User: I have two sequences and want to understand what improves a binder against this target.
Target, a transcriptional repressor from Bacteroidales: MSAKQSSEEILSSHKLKSTACRKTVLNELLESETAMTEQEIKDVSGNLFDRVTFYRTLRTLEAAGIIHSIILDNNQVKYAISDMRQDTVHSHFHCIKCNEVQCLNDDAIDVKIALPPGFKTQSLDVMINGICNHCN
Starting binder, a minibinder of 86 residues: GSIQIIIRERLEDPDGRVVDIRIDVNINFPPDPPDGIIIVIVIHRFLAPGRDAFLYVVIEHDPDPNNPRIRIFIRVVNPEELRRLQ

Folding the sequences together gives this model.
Amino acid sequence: MSAKQSSEEILSSHKLKSTACRKTVLNELLESETAMTEQEIKDVSGNLFDRVTFYRTLRTLEAAGIIHSIILDNNQVKYAISDMRQDTVHSHFHCIKCNEVQCLNDDAIDVKIALPPGFKTQSLDVMINGICNHCN
Amino acid sequence: GSIQIIIRERLEDPDGRVVDIRIDVNINFPPDPPDGIIIVIVIHRFLAPGRDAFLYVVIEHDPDPNNPRIRIFIRVVNPEELRRLQ
Repeated sequence: MSAKQSSEEILSSHKLKSTACRKTVLNELLESETAMTEQEIKDVSGNLFDRVTFYRTLRTLEAAGIIHSIILDNNQVKYAISDMRQDTVHSHFHCIKCNEVQCLNDDAIDVKIALPPGFKTQSLDVMINGICNHCN
Repeated sequence: GSIQIIIRERLEDPDGRVVDIRIDVNINFPPDPPDGIIIVIVIHRFLAPGRDAFLYVVIEHDPDPNNPRIRIFIRVVNPEELRRLQ
């Protein structure tokens, strides 16, 4: 993920109005090294927005493809910036000790799918659970 | 150490039906893994009669002192490719 685009540029390129809540959420996710829960994003945003506005913002950004959700086995949901290259493969590393989730791209994982005729991939998610270097 | 790899795939078959597939791979390896390919896992996916596929999972230890890491490669291979890898 390149960090060269601002939240305003991202919103404009997806034809979304640049509201204060949308900018705040995107800025936090762009600056984060790890995926964040809804509560974590709300906490670092200083609780400036009510719960409904915040929830609607997350759903709008996800529907636009700007962010994506990562559902862990315990049904915890985390959010991260989406790769704008429209890759349908999402790969993540989850540290079972600290519960941090990182998006894996490029050199970390290489997934290639070949299907028989008539089959189509709708989505492919790869989750790797382990212990990160910090927790080792 | 140990790694769990969960692969979730959603497919549409030729009849338009959605097929959800979950593959759960659990790996235990020694604390000092050797360089290069550590583990090769072959998973037979039986999608339909005459429509087999194999997932070929490679786990590689890259010991580069400046950027050490474990790399994971996942490929779908046909039976001919599988024979060459074994």
Which part of the target does it sit on?

Reply: Mostly two target strands, I109 to A114 and K120 to N129, plus the loop between them, L115 to F119. The binder's strand 1 runs along the second of these. The backbones of its residues 4, 6, 8, 10 and 12 pair with target N129, M127, D125, Q122/S123 and K120, while I3, I7 and L11 place greasy side chains against I128, V126 and L115. Binder strand 5 lies along the other target strand, with I74 on V111 and V76 on A114. At the edges, binder R22 forms a salt bridge with target D73, and binder L47 and R51 rest on F119. Every verdict on binding below comes from a computed estimate of the interface, and the structures are modelled too; nothing here is measured.

User: Start with the double mutant L11D and I74Y. How does it compare with the starting design?

Reply: It is predicted to weaken binding, so the starting design remains the incumbent. L11 packs against target L115 and T121, and I74 covers V111 while its backbone pairs with K112. The mutant's predicted placement is too uncertain to read new contacts from. A likely factor is the aspartate, which brings charge to a spot where leucine met a greasy neighbour, but the two swaps can't be separated.

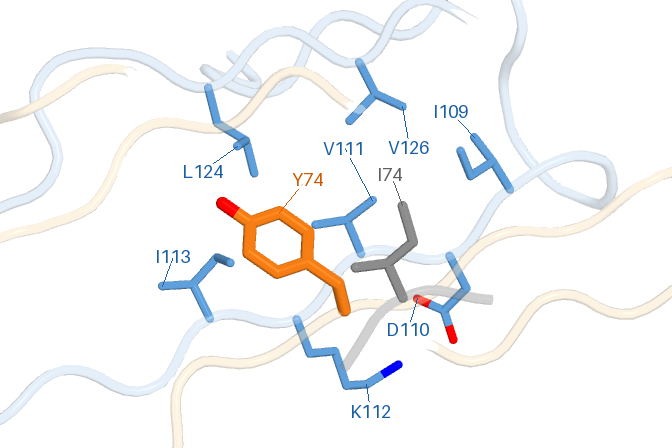
Close-up of I74Y laid onto the earlier design's pose, with the old side chain gray, the new one orange and target residues such as V111, K112 and I113 in blue. Throughout, dashed lines are the polar contacts of just the one model drawn; the text follows the consensus of the predictions, so the two can differ.

User: Next, I7E together with R51E, on the same starting design?

Reply: Predicted binding is weaker, and the incumbent stays. I7 sits on target V126. R51 reaches the backbone of P117 with its side chain and also lies against F119. With both changed to glutamate, the model finds no dependable docking. Charge facing V126 probably costs something, though R51E may share the blame.

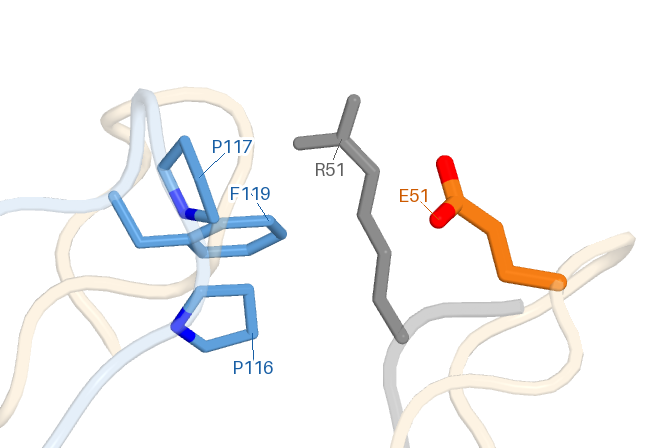
Close-up of R51E laid onto the earlier design's pose, near target P116, P117 and F119.

User: What about a single swap, I6Y?

Reply: This one comes out behind in the prediction, and the incumbent is unchanged. The backbone of I6 pairs with target M127, and no side-chain contact is listed for it. The mutant's pose is not trustworthy enough to show what replaces that pairing. Tyrosine is much larger than isoleucine, so lack of room is a plausible reason.

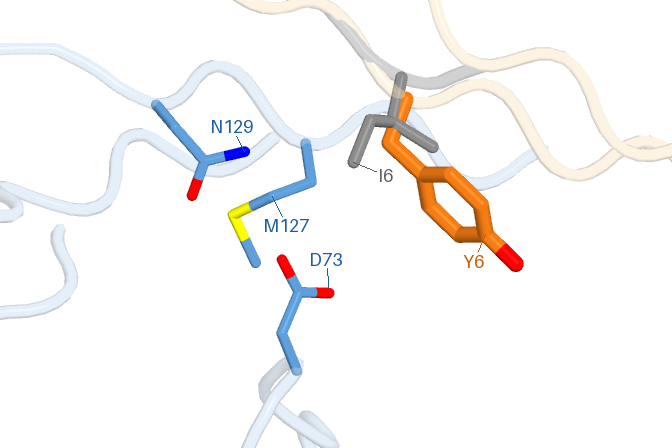
Close-up of I6Y, with target D73, M127 and N129.

User: And Q4R, R45I and F54Y together?

Reply: Predicted binding is about the same, so the incumbent is kept. The binder docks differently here. Q4 had paired with N129 through its backbone and formed a further hydrogen bond to it; R4 holds no lasting contact. I45 now packs on target I109 and I128, where R45 touched nothing steadily, and position 54 is idle in both. The contacts don't show why the result is level.

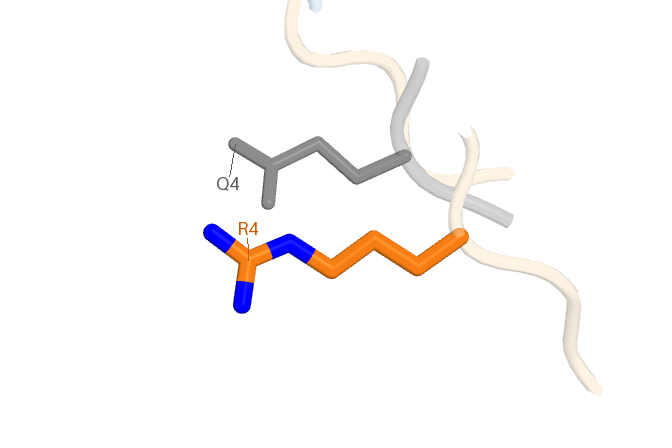
Close-up of Q4R, with the old binder laid onto the new pose and no target residue close enough to be drawn.

User: Now I3Y, Q4E and R8Y, still on the starting design?

Reply: This trio is predicted to strengthen binding, and it becomes the incumbent. Y3 keeps I3's contact with target I128 and adds F93, perhaps because its larger aromatic ring covers more surface. E4 keeps both links to N129, although its negative charge lies near that of D73. Y8 keeps the backbone pairing with D125. Elsewhere, I70 pairs with D110, and I72 pairs with K112 and packs on V111, while R51 loses its bond to P117. No single swap can claim the gain.

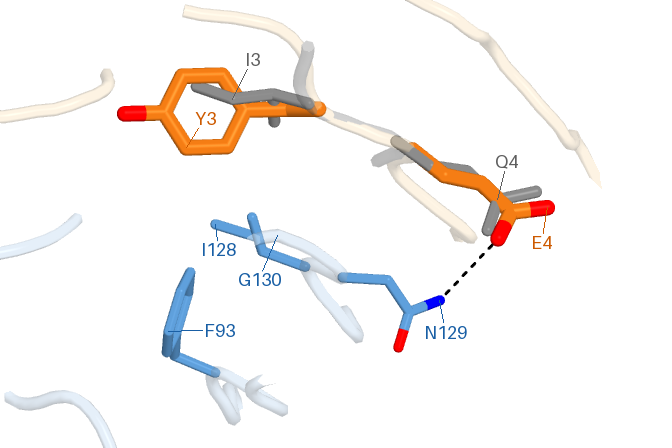
Close-up of Q4E and I3Y, with target F93, I128, N129 and G130.

User: From that design, what does Y8N do by itself?

Reply: It is predicted to diminish binding, so Y8 stays. The tyrosine's backbone pairs with target D125; in the mutant the binder settles in another pose and N8 has no lasting contact. Asparagine is a much smaller side chain, which may leave this position with too little to hold it in place.

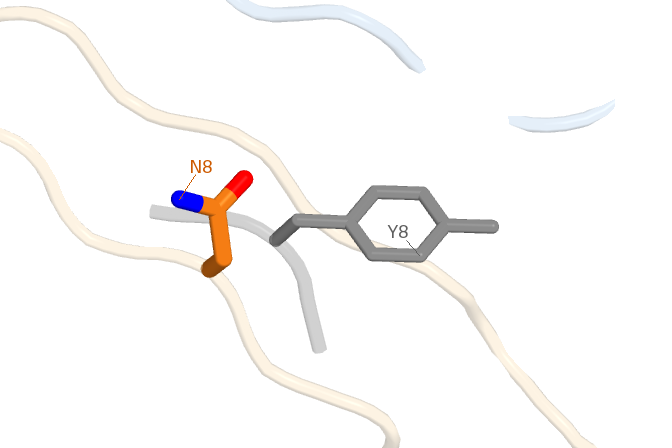
Close-up of Y8N, with the old binder laid onto the new pose and no target residue close enough to be drawn.

User: Try L11K with L47R.

Reply: Predicted binding is far weaker, and the incumbent stands. L11 packs on target L115 and T121, and L47 on F119. No reliable pose emerges for the mutant. Two leucines on a largely greasy patch have become positive charges, which is a likely cause, though the share of each is unknown.

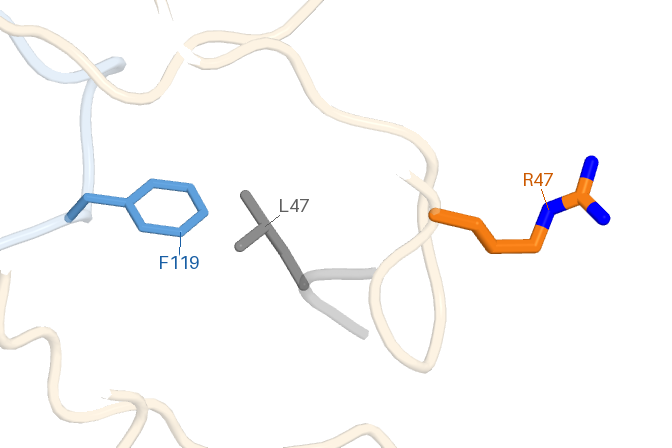
Close-up of L47R laid onto the earlier design's pose, near target F119.

User: What of E4S, D13N and I70L?

Reply: The mutant falls far behind in the prediction, so none of the three is carried forward. E4 holds N129 by its backbone and a further hydrogen bond, D13 rests on F119, and I70's backbone pairs with A108 and D110. The model can't place the new version with confidence. These are fairly mild swaps, and the contacts don't explain so large a drop.

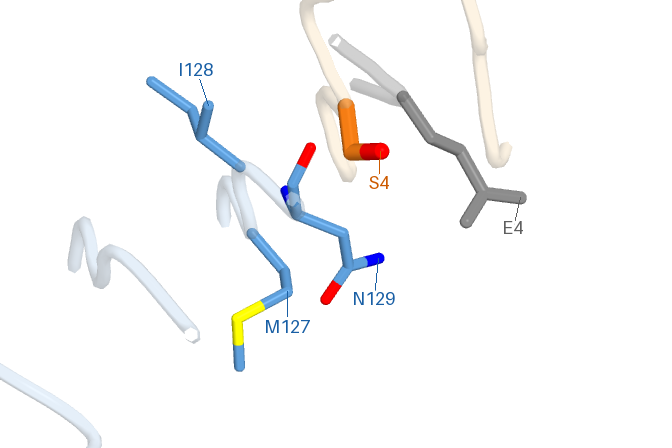
Close-up of E4S laid onto the earlier design's pose, near target M127, I128 and N129.

User: What about E4R, paired with G36I?

Reply: The pair is predicted to weaken binding, and E4 is retained. R4 does form a salt bridge with target D73, as opposite charges should, and it keeps its links to N129. But the pose shifts: L11 leaves L115 and R69 leaves A108. Position 36 has no steady contact before or after. Those losses may outweigh the new salt bridge.

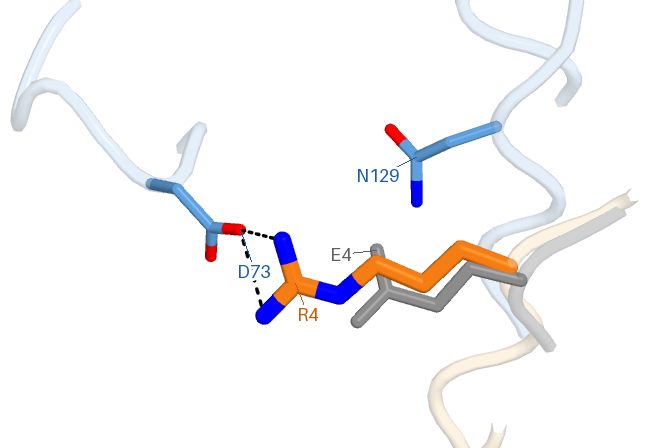
Close-up of E4R, with target D73 and N129.

User: How about R10P, D13S and R71M?

Reply: Predicted binding drops by a large margin, and the incumbent remains. R10 pairs with target Q122 and S123 through its backbone and lies against Q122, D13 rests on F119, and R71 on D110. The mutant has no trustworthy pose. Proline is a poor fit for a paired strand, so R10P is a natural suspect, but the trio doesn't isolate it.

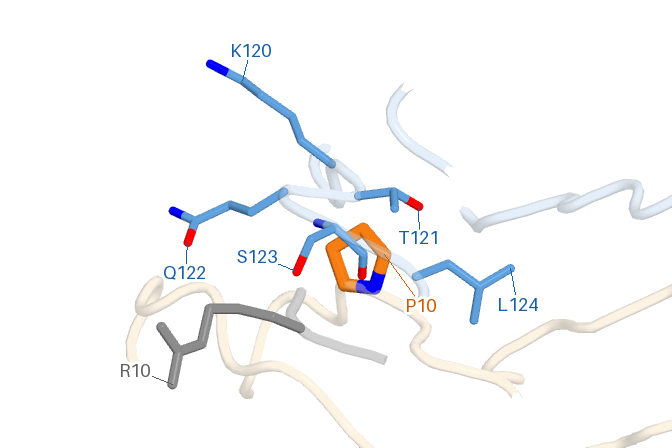
Close-up of R10P laid onto the earlier design's pose, near target K120, T121, Q122, S123 and L124.

User: Next, I6V and Y8R, the second of which restores the original arginine.

Reply: Predicted binding is stronger, and this pair becomes the incumbent. Both positions keep their backbone pairing, V6 with target M127 and R8 with D125. I70 gains packing on I109, while Y3 loses F93 and R69 loses A108. Arginine's positive charge may suit the acidic surroundings of D73 and D125. Valine's part can't be told apart from it.

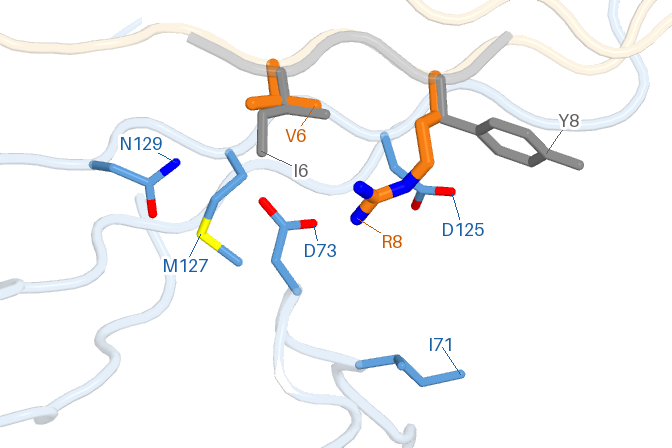
Close-up of Y8R and I6V, with target I71, D73, D125, M127 and N129.

User: On that new incumbent, E4D, R10Q and I74M?

Reply: This mutant is predicted to bind far more weakly, so all three residues stay as they were. E4 holds N129, R10 holds Q122 and S123, and I74 pairs with K112 and A114 while packing on I113. In the new, different pose, none of the three positions keeps a steady contact. Aspartate is shorter than glutamate and glutamine lacks arginine's charge, but which swap does the damage is unclear.

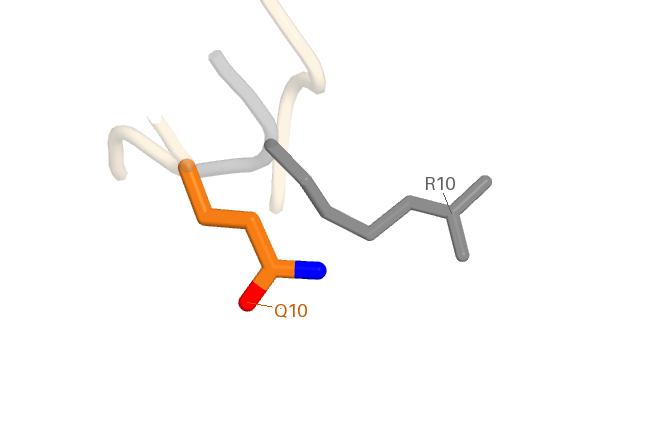
Close-up of R10Q, with the old binder laid onto the new pose and no target residue close enough to be drawn.

User: Then Y3E, I5P and R10E?

Reply: Far behind in the prediction; the incumbent holds. Y3 packs on target I128, I5 makes only light contact with V126, M127 and I128, and R10 pairs with Q122 and S123. The model gives no firm pose for the mutant. Proline in the middle of a pairing strand is one probable problem, among three simultaneous swaps.

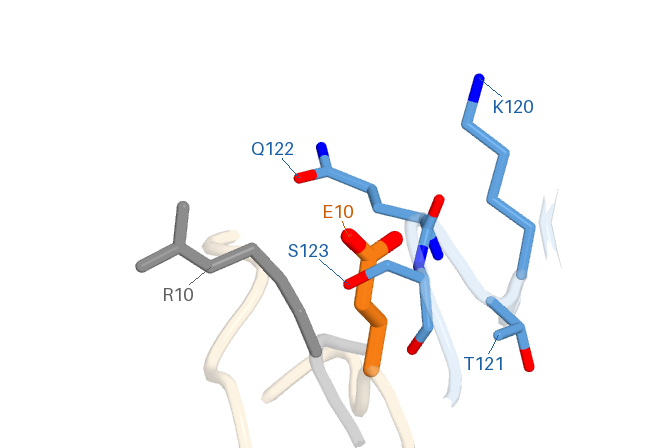
Close-up of R10E laid onto the earlier design's pose, near target K120, T121, Q122 and S123.

User: What happens with L11M and E12N?

Reply: The pair is predicted to diminish binding, and L11 and E12 are kept. L11 packs on target L115. E12 pairs with K120 through its backbone, lies against that residue and hydrogen-bonds to Q122. The pose shifts and both positions lose their steady contacts. Asparagine gives up the negative charge beside K120, which may matter here.

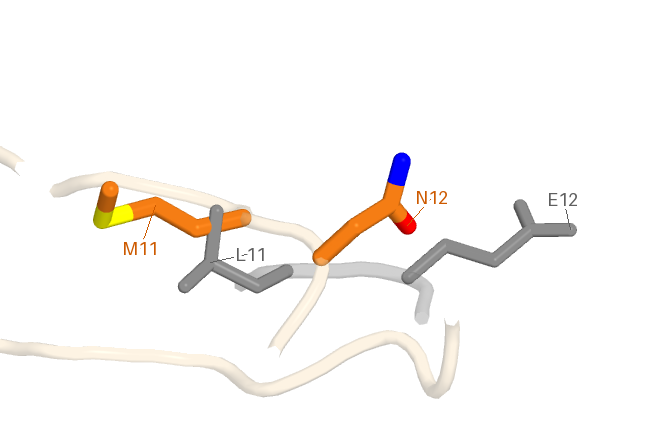
Close-up of E12N and L11M, with the old binder laid onto the new pose and no target residue close enough to be drawn.

User: And L11F, E12R and I70V?

Reply: Predicted binding is much weaker, so the incumbent is unchanged. The contacts at stake are L11 on L115, E12 on K120 and Q122, and I70, which pairs with A108 and D110 and packs on I109. The binder docks differently and all three positions lose their hold. E12R sets a positive charge where K120 is already positive, a likely but unisolated cause.

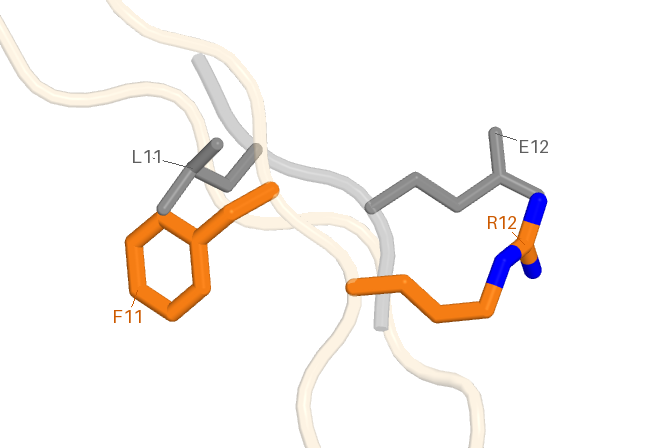
Close-up of E12R and L11F, with the old binder laid onto the new pose and no target residue close enough to be drawn.

User: Consider E9Y alone.

Reply: It is predicted to boost binding, and it replaces the incumbent. E9 already lay against target I113 and L124; Y9 keeps both, adds T121 and hydrogen-bonds to it. Around it, L11 moves from L115 to F119, and F46 and A48 also come to rest on F119. Tyrosine offers a broad aromatic face plus a polar group, which plausibly suits this mix of greasy and polar neighbours. As a single swap, it earns the credit itself.

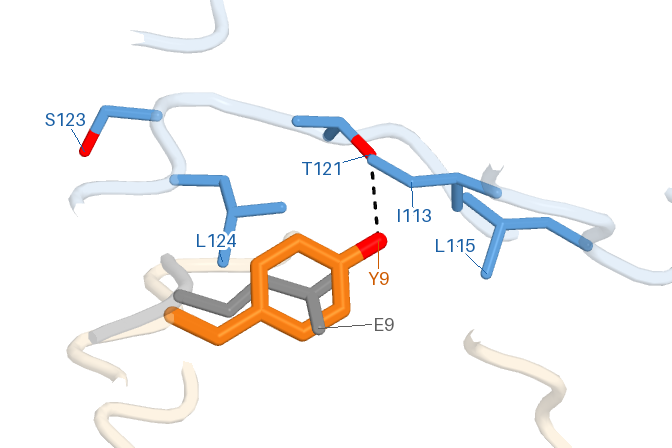
Close-up of E9Y, with target I113, L115, T121, S123 and L124.

User: Where does that leave the binder?

Reply: The E9Y mutant is the best of the series, with predicted binding far stronger than the starting design's. It differs from the start by I3Y, Q4E, I6V and E9Y, since R8 went to tyrosine and back.
Final binder: GSYEIVIRYRLEDPDGRVVDIRIDVNINFPPDPPDGIIIVIVIHRFLAPGRDAFLYVVIEHDPDPNNPRIRIFIRVVNPEELRRLQ

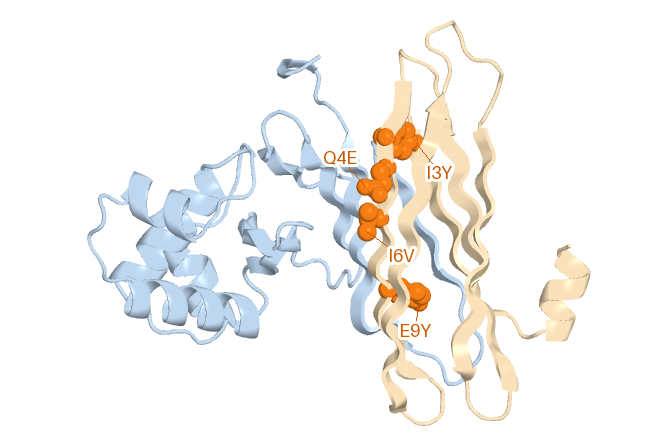
The whole final complex, target pale blue and binder pale orange, with the side chains that differ from the start as orange spheres.

User: So what does this target want from a binder?

Reply: The predictions favor a strand 1 that stays paired with target K120 to N129, with side chains matched to each neighbour. Position 9 gives the clearest lesson: tyrosine, against I113, T121 and L124, beats glutamate on its own. Position 8 favors a large side chain; asparagine alone loses, and the final R8 also forms a salt bridge with D73. Position 6 seems short of room: tyrosine alone loses, while valine belongs to a winning pair.

The rest is less certain, because swaps came together. Tyrosine at 3 suits I128. Glutamate at 4 keeps its hold on N129, and a salt bridge to D73 from arginine there didn't rescue its mutant. Arginine at 10 and glutamate at 12 look worth keeping, as every mutant that changed them fell behind. So did every mutant replacing L11, whether with a charged residue, methionine or phenylalanine. On strand 5, isoleucines at 70, 72 and 74 line the target's other strand, and the mutants altering 70 or 74 all lost.

F119 favors company from L11, F46, A48 and V76. The things to avoid, as far as these predictions go, are charges facing the greasy patches at 7, 11 and 47, proline within strand 1, and a positive charge at 12 beside K120.